# Swap by swap: a minibinder for an HTH domain-containing protein

The target is an HTH domain-containing protein: MKTQNDLLGVLSRHIGRERAAGAAALARELGIDTRQLRKLVSELRLEGIAVCAHPRDGYYIAETVEELEETCQFLHARSMHALTLESRLRKIPLSDLIGQLHLRT

The starting design is a 63-residue minibinder: SPLEREGARLRREAKRILKNGIAQFLANVARNGNPTPEALEKLKQTIKETQELLDEMKAVEAQ

Structure prediction before any mutation:
Amino acid sequence: MKTQNDLLGVLSRHIGRERAAGAAALARELGIDTRQLRKLVSELRLEGIAVCAHPRDGYYIAETVEELEETCQFLHARSMHALTLESRLRKIPLSDLIGQLHLRT
Amino acid sequence: SPLEREGARLRREAKRILKNGIAQFLANVARNGNPTPEALEKLKQTIKETQELLDEMKAVEAQ
């Protein structure tokens, strides 16, 4: 079974945006399907590894603070979009929903 | 301003730490073919420290 550390080992050859690799290429190198690859990417991110994903570039490890910041901003925007959808479905103001979550740092 | 200079200092330190940590990680891979568990943990710590400095930078700039 391939783990997030196996993926990180492969990603050691993909440092920086210009060396990004597509999901299919990484999955092939690991001998897994792309669903399993995305699961491993999610697990690495939960461990605090800046696995950057760009629709046009693929996956890479952040090499610069700019790349790290772009990745965090992308994930933040996705999170805010999900909260906005929940706010509309539950018909409560977004600010109230954010207040209910309590900051986790 | 003093706050802008402190923010710039924090950003420079974050850049230095990340660059050095990536270089150390790549050196480990070059020696061993695959990263060791210790190198992976150190990379995680490097990224965490970099993010903490960037968060501190944003907090200083928001004052």

Nothing here is measured in a lab: every structure and every effect on binding is a computational prediction.

## 1. K to H at position 44

The first step swaps the binder's K to H at position 44, and the prediction classes it as affinity-reducing. In the starting design, K44 sits on the binder's second helix, forming a salt bridge with target E47 and resting against target I49.

With histidine, the binder cannot be placed reliably, so its new contacts are unknown. Histidine is shorter and mostly uncharged, which probably makes it a poor partner for the glutamate. The starting design remains the running best.

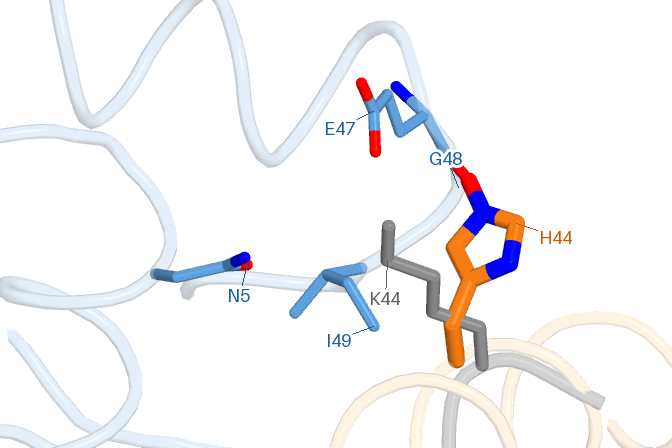
K to H at position 44 near target N5, E47, G48 and I49, with the old side chain in gray, the new one in orange and target residues in blue. Dashes in these pictures mark polar contacts in a single prediction; only those that persist from model to model count as bonds in the text.

## 2. L to R at position 18

With L to R at position 18, interaction with the target is predicted to be strongly disfavoured. L18, on the binder's first helix, lies across target E63, T64 and V65. Arginine might seem a good match for a nearby glutamate, but the variant yields no dependable bound structure. The likely problem is that a long, charged side chain cannot replace leucine's compact nonpolar packing. The swap is dropped.

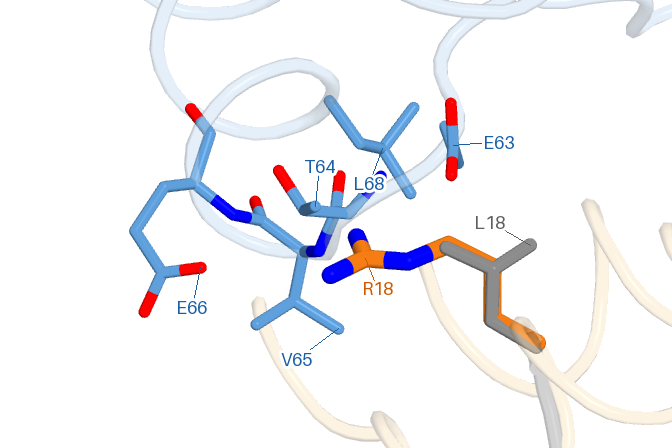
L to R at position 18, with the variant laid onto the earlier design's pose beside target E63, T64, V65, E66 and L68.

## 3. L to Y at position 54

Predicted binding is severely impaired by L to Y at position 54. From the second helix, the binder's L54 meets target V65 and E69, whereas the tyrosine variant has no clear placement on the target. A rigid ring tipped with a hydroxyl may simply need more room than this spot offers. Leucine stays.

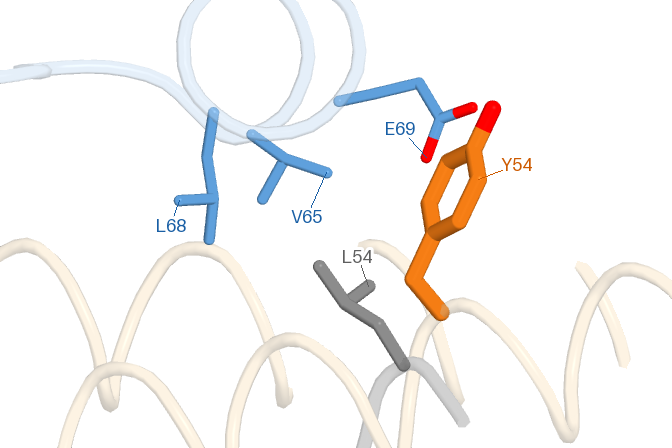
L to Y at position 54, beside target V65, L68 and E69.

## 4. L to V at position 43

The swap of L to V at position 43 is computed to be strongly affinity-reducing. The binder's L43, on the second helix, only grazes target L8, and the valine variant's docking is uncertain, so the contacts do not explain a loss this large. Valine is shorter and less comfortable in a helix, and it may unsettle the binder's own fold. The running best is unchanged.

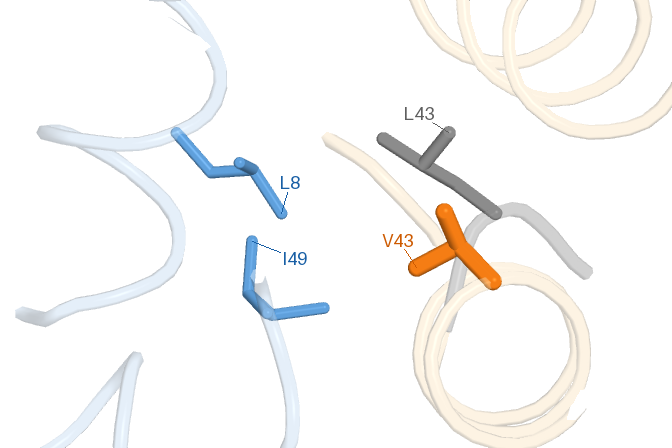
L to V at position 43, with target L8 and I49.

## 5. Q to L at position 51

Under Q to L at position 51, interaction with the target is expected to be strongly favoured. Q51, on the binder's second helix, already touches target L68. Leucine keeps that contact and also reaches target C72. Farther away, binder F25 and P35 pick up target L8, and binder V29 meets target S12.

Target L68 and C72 offer a largely nonpolar surface, which plausibly suits leucine better than a polar amide that must shed water to be buried. This variant becomes the running best.

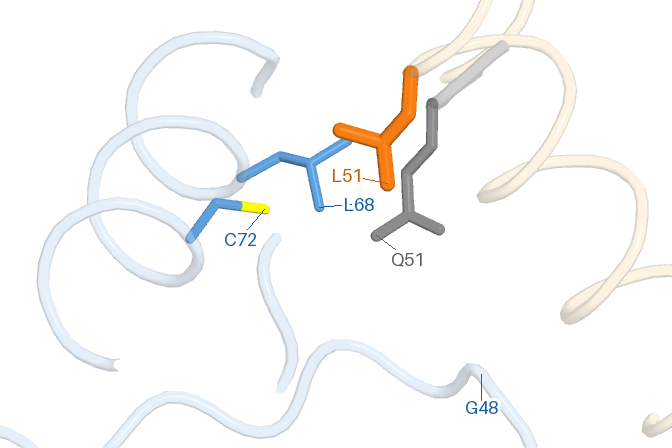
Q to L at position 51, near target G48, L68 and C72.

## 6. L to I at position 40

Modelled binding improves with L to I at position 40. Early in the binder's second helix, L40 contacts target L8 and I49. Isoleucine keeps L8 and trades I49 for target N5, while P35 in the binder's loop loses touch with L8.

The two side chains are the same size and similarly greasy, so the gain probably comes from shape, with isoleucine branching closer to the backbone. I40 joins L51 in the running best.

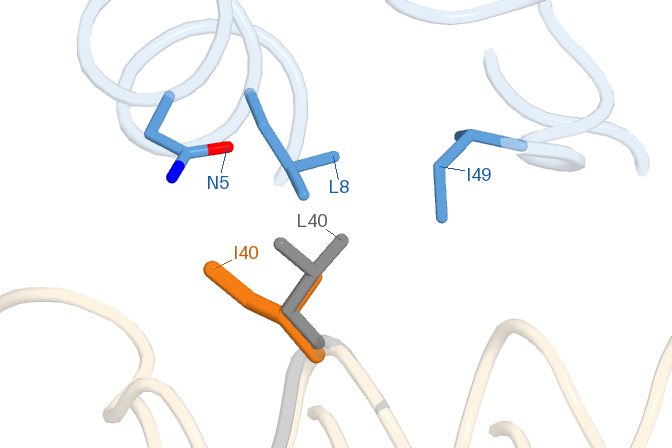
L to I at position 40, among target N5, L8 and I49.

## 7. K to R at position 15

Swapping K to R at position 15 is predicted to be affinity-neutral. K15, on the binder's first helix, leans on target V65 and forms a salt bridge with target E66. Arginine does both as well, and its larger charged head appears to add nothing. The running best keeps lysine.

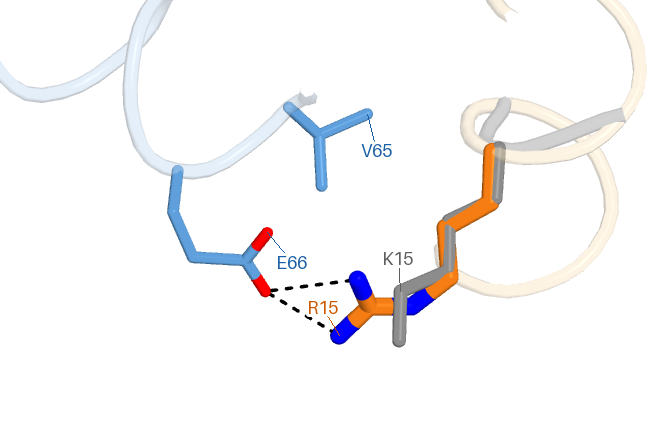
K to R at position 15, beside target V65 and E66.

## 8. F to N at position 25

With F to N at position 25, the modelled interaction is heavily disfavoured. In the running best, F25 extends from the first helix to cover target L8, S12 and I15. The asparagine variant settles into no trustworthy arrangement, presumably because a small polar amide cannot stand in for a broad nonpolar ring. The swap is discarded.

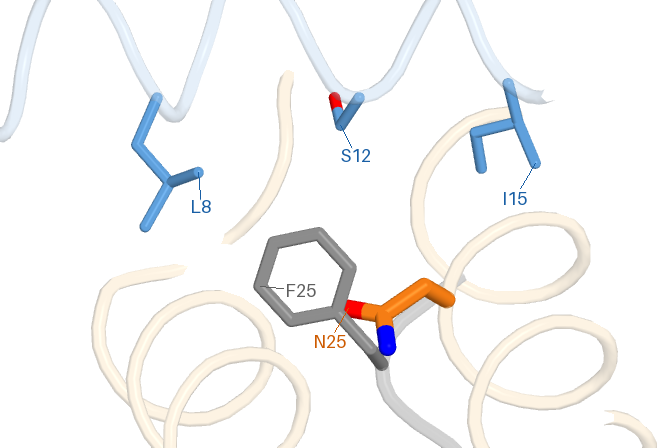
F to N at position 25, facing target L8, S12 and I15.

## 9. F to H at position 25

Binding is predicted to be greatly impaired under F to H at position 25. Where phenylalanine spans target L8, S12 and I15, histidine leaves the binder's placement in doubt. Its ring is flat and aromatic too, but smaller and much more polar, suggesting that a ring alone does not satisfy this patch. The binder keeps F25.

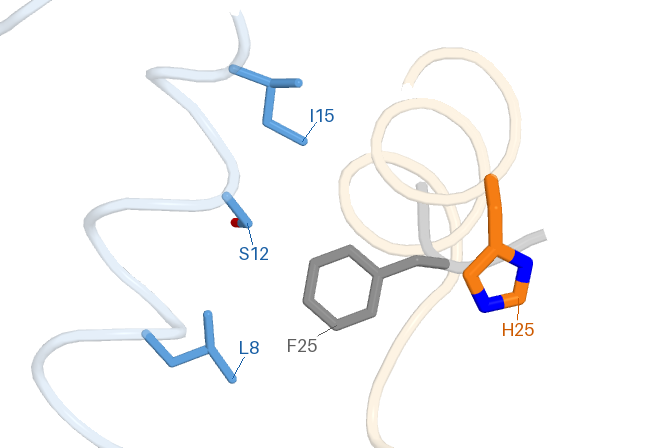
F to H at position 25, with the variant laid onto the earlier design's pose beside target L8, S12 and I15.

## 10. I to K at position 47

The prediction for I to K at position 47 is strongly affinity-reducing. I47, midway along the binder's second helix, sits against target A50, while lysine contacts target L68 instead. Binder P35 also shifts from target G9 to L8.

Both A50 and L68 are nonpolar, so the likely cost is placing a charge on a surface that cannot compensate for it. Isoleucine stays.

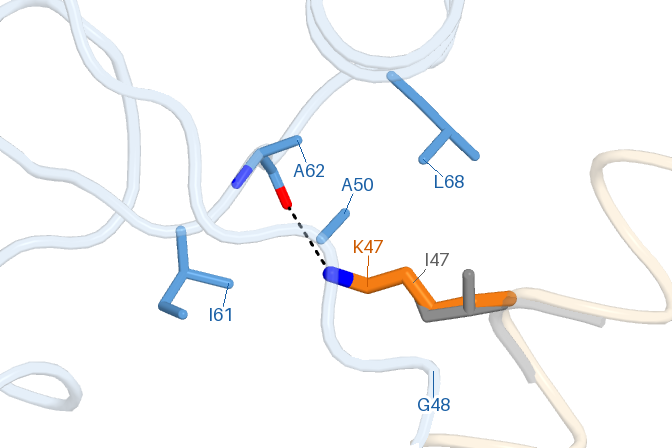
I to K at position 47, with target G48, A50, I61, A62 and L68.

## 11. K to E at position 15

Under K to E at position 15, interaction with the target is expected to be essentially unaffected. Glutamate still touches target V65, but the salt bridge to target E66 gives way to a close approach of negative charges.

Lysine, arginine and glutamate all fare about equally here, so that bridge seems to contribute little, perhaps because water screens the charges. The running best retains K15.

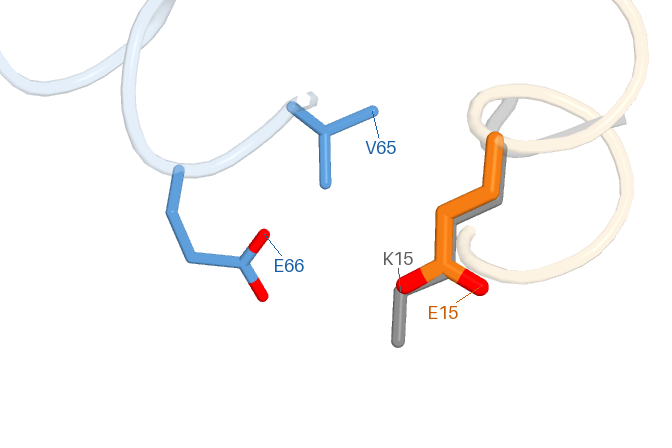
K to E at position 15, beside target V65 and E66.

## 12. A to I at position 14

Computed binding is badly impaired by A to I at position 14. A14, on the binder's first helix, just brushes target V65, and isoleucine makes fuller contact with it. More contact need not mean a better fit: the bulky, branched side chain may crowd a place where the two proteins already sit close. Alanine stays.

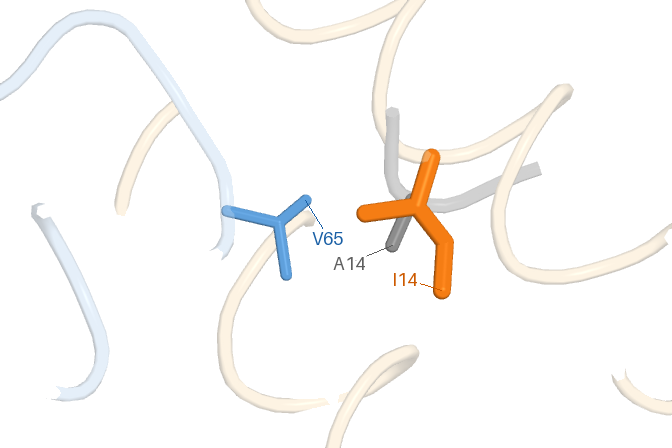
A to I at position 14, next to target V65.

## 13. F to L at position 25

The swap of F to L at position 25 is classed as affinity-reducing in the prediction. Phenylalanine's spread over target L8, S12 and I15 shrinks to a glancing touch on I15, and binder I47 loses target A50.

Leucine costs less than asparagine or histidine, which suggests that nonpolar character helps but that the full ring is needed to span the patch. The swap is not kept.

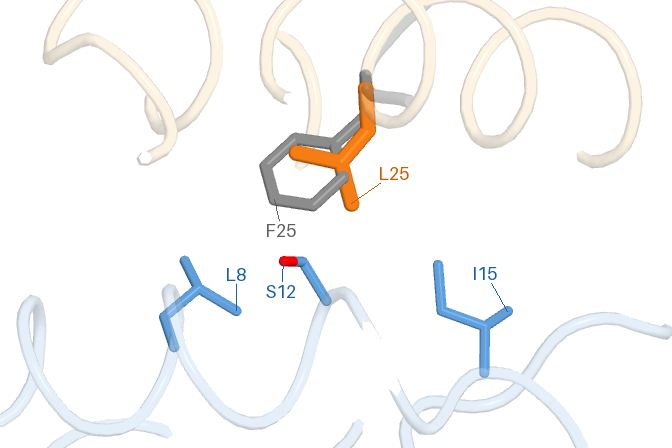
F to L at position 25, facing target L8, S12 and I15.

## 14. L to A at position 26

With L to A at position 26, interaction with the target is predicted to be favoured. L26, on the binder's first helix, rests on target I15, which alanine hardly reaches. Binder P35 also loses its contact with target G9.

These losses do not explain the gain. Alanine suits helices well, or leucine's particular shape may be awkward here, but both ideas are conjecture. A26 joins I40 and L51 in the running best.

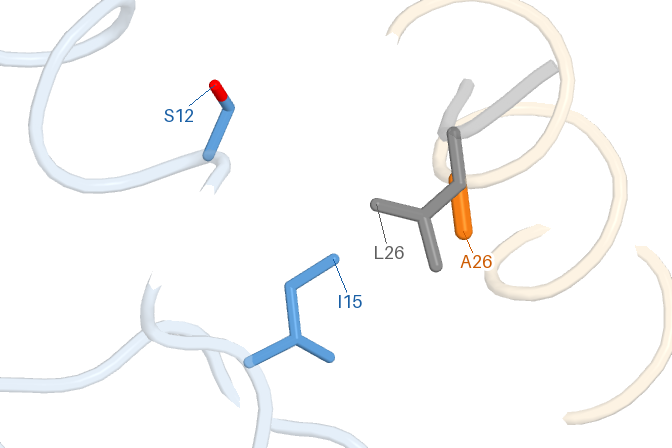
L to A at position 26, near target S12 and I15.

## 15. A to V at position 14

Predicted binding is impaired under A to V at position 14. Valine presses on target V65 where alanine only skims it. Meanwhile, binder R11 loses its salt bridges to target E66 and E69, and binder K15 comes away from V65.

Valine hurts less than the larger isoleucine, consistent with added bulk nudging this part of the helix out of place. The running best keeps A14.

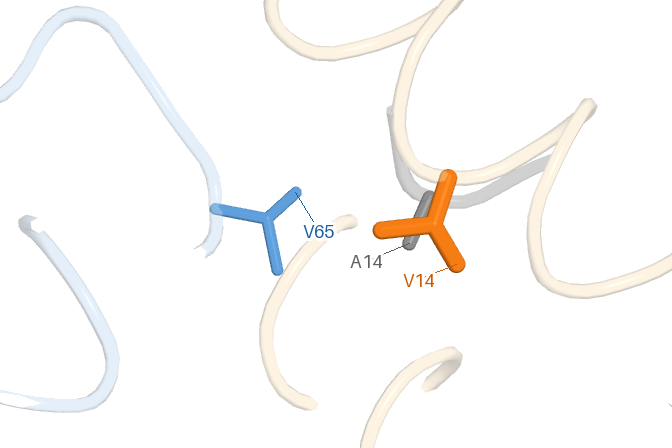
A to V at position 14, next to target V65.

## 16. A to I at position 26

Swapping A to I at position 26 is computed to be affinity-neutral. Isoleucine restores the packing against target I15, and binder P35 regains target G9, with no clear benefit.

Since isoleucine is as large as leucine yet matches alanine, size alone is unlikely to explain the gain in step 14. The running best keeps A26.

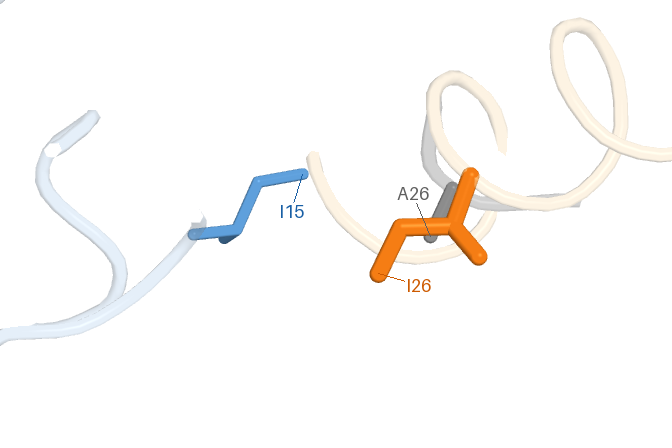
A to I at position 26, next to target I15.

## 17. F to S at position 25

Under F to S at position 25, the predicted interaction is strongly disfavoured. Serine keeps no consistent hold on the target, giving up L8, S12 and I15. The effects spread: binder L43 moves from target I49 to L8, and binder R11 loses its salt bridge to target E66. Binder K44 stops lying against target E47, touches L8 and hydrogen-bonds to target N5.

The ring at position 25 appears to help seat the whole binder. The swap is dropped.

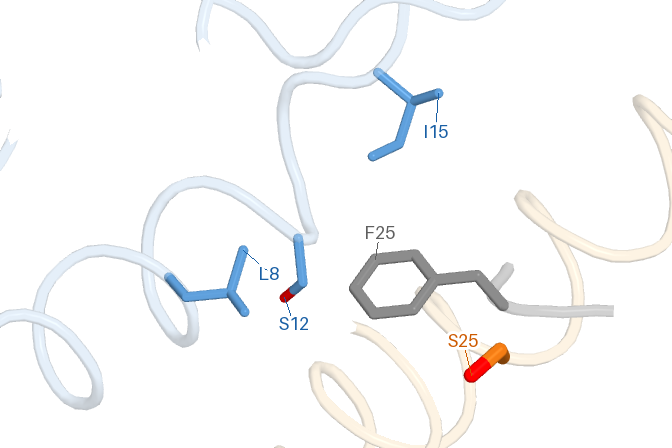
F to S at position 25, facing target L8, S12 and I15.

## 18. K to E at position 44

Modelled binding is impaired by K to E at position 44. Lysine lies along target E47 and I49 and pairs with the charge of E47. Glutamate contacts only target G48, although binder P35 regains target G9.

Histidine and glutamate both fall short here, which points to a preference for a long, positive side chain. K44 stays.

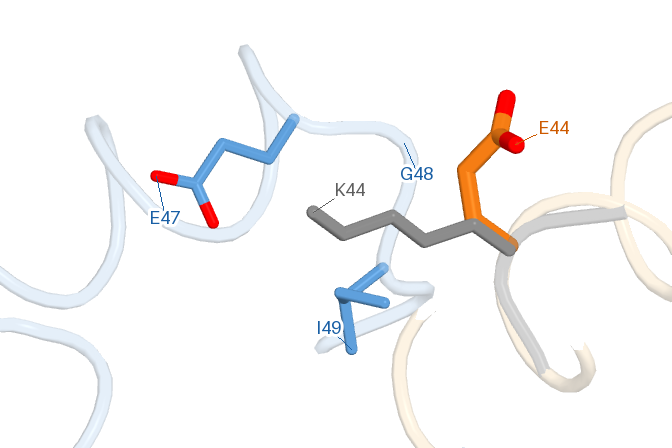
K to E at position 44, with target E47, G48 and I49.

## 19. I to V at position 47

The swap of I to V at position 47 is predicted to be affinity-neutral. In the running best, I47 touches target A50 and L68, while the shorter valine reaches only A50. Set beside the lysine result, this suggests that staying nonpolar matters more here than reaching L68. The running best keeps isoleucine.

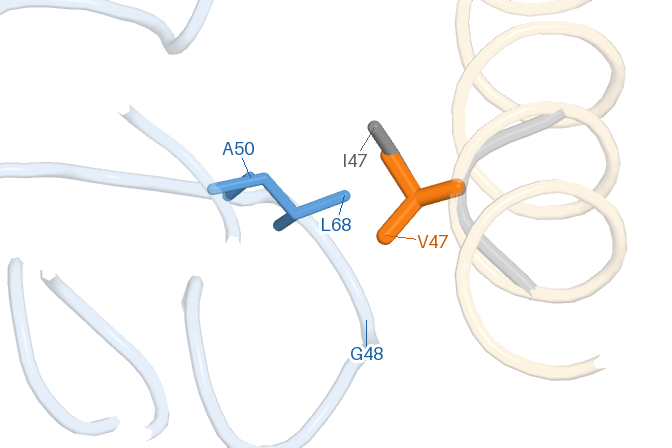
I to V at position 47, with target G48, A50 and L68.

## What this target wants from a binder

The best design overall is the one from step 14: SPLEREGARLRREAKRILKNGIAQFAANVARNGNPTPEAIEKLKQTIKETLELLDEMKAVEAQ

It carries Q to L at position 51, L to I at position 40 and L to A at position 26. Its predicted binding is far better than that of the starting design, and its interface is modelled with confidence.

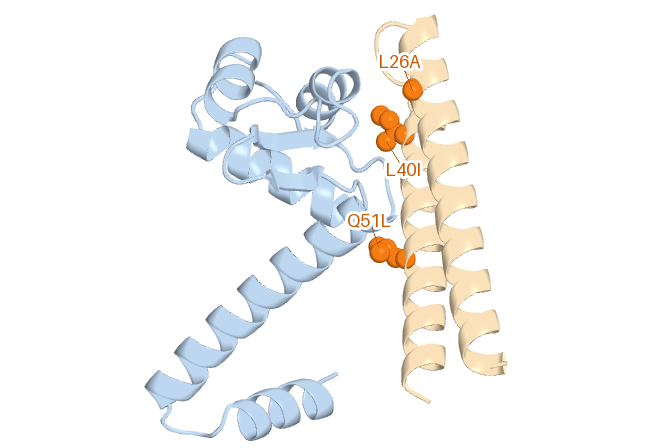
The whole final complex, with the target in pale blue, the binder in pale orange and the side chains that differ from the start as orange spheres.

The predictions favour a mostly nonpolar face spread over both binder helices. On the first, they favour leucine at 18 against target E63, T64 and V65, and phenylalanine at 25 across target L8, S12 and I15. On the second, they favour isoleucine at 40 against target L8, leucine at 43 by target I49, and isoleucine or valine at 47 over target A50. Leucine at 54 covers target V65 and E69, while leucine at 51, against target L68 and C72, brings the largest predicted gain.

Charge matters selectively. Lysine at binder position 44, opposite target E47, beats both alternatives tried, whereas position 15 accepts either charge. Binder R11 pairs with target E66 and E69, but no swap tests it directly.

The predictions also favour keeping position 14 as small as alanine, and prefer alanine or isoleucine to leucine at 26. They argue against arginine at 18, lysine at 47, valine at 43, tyrosine at 54, and smaller or more polar replacements for the ring at 25.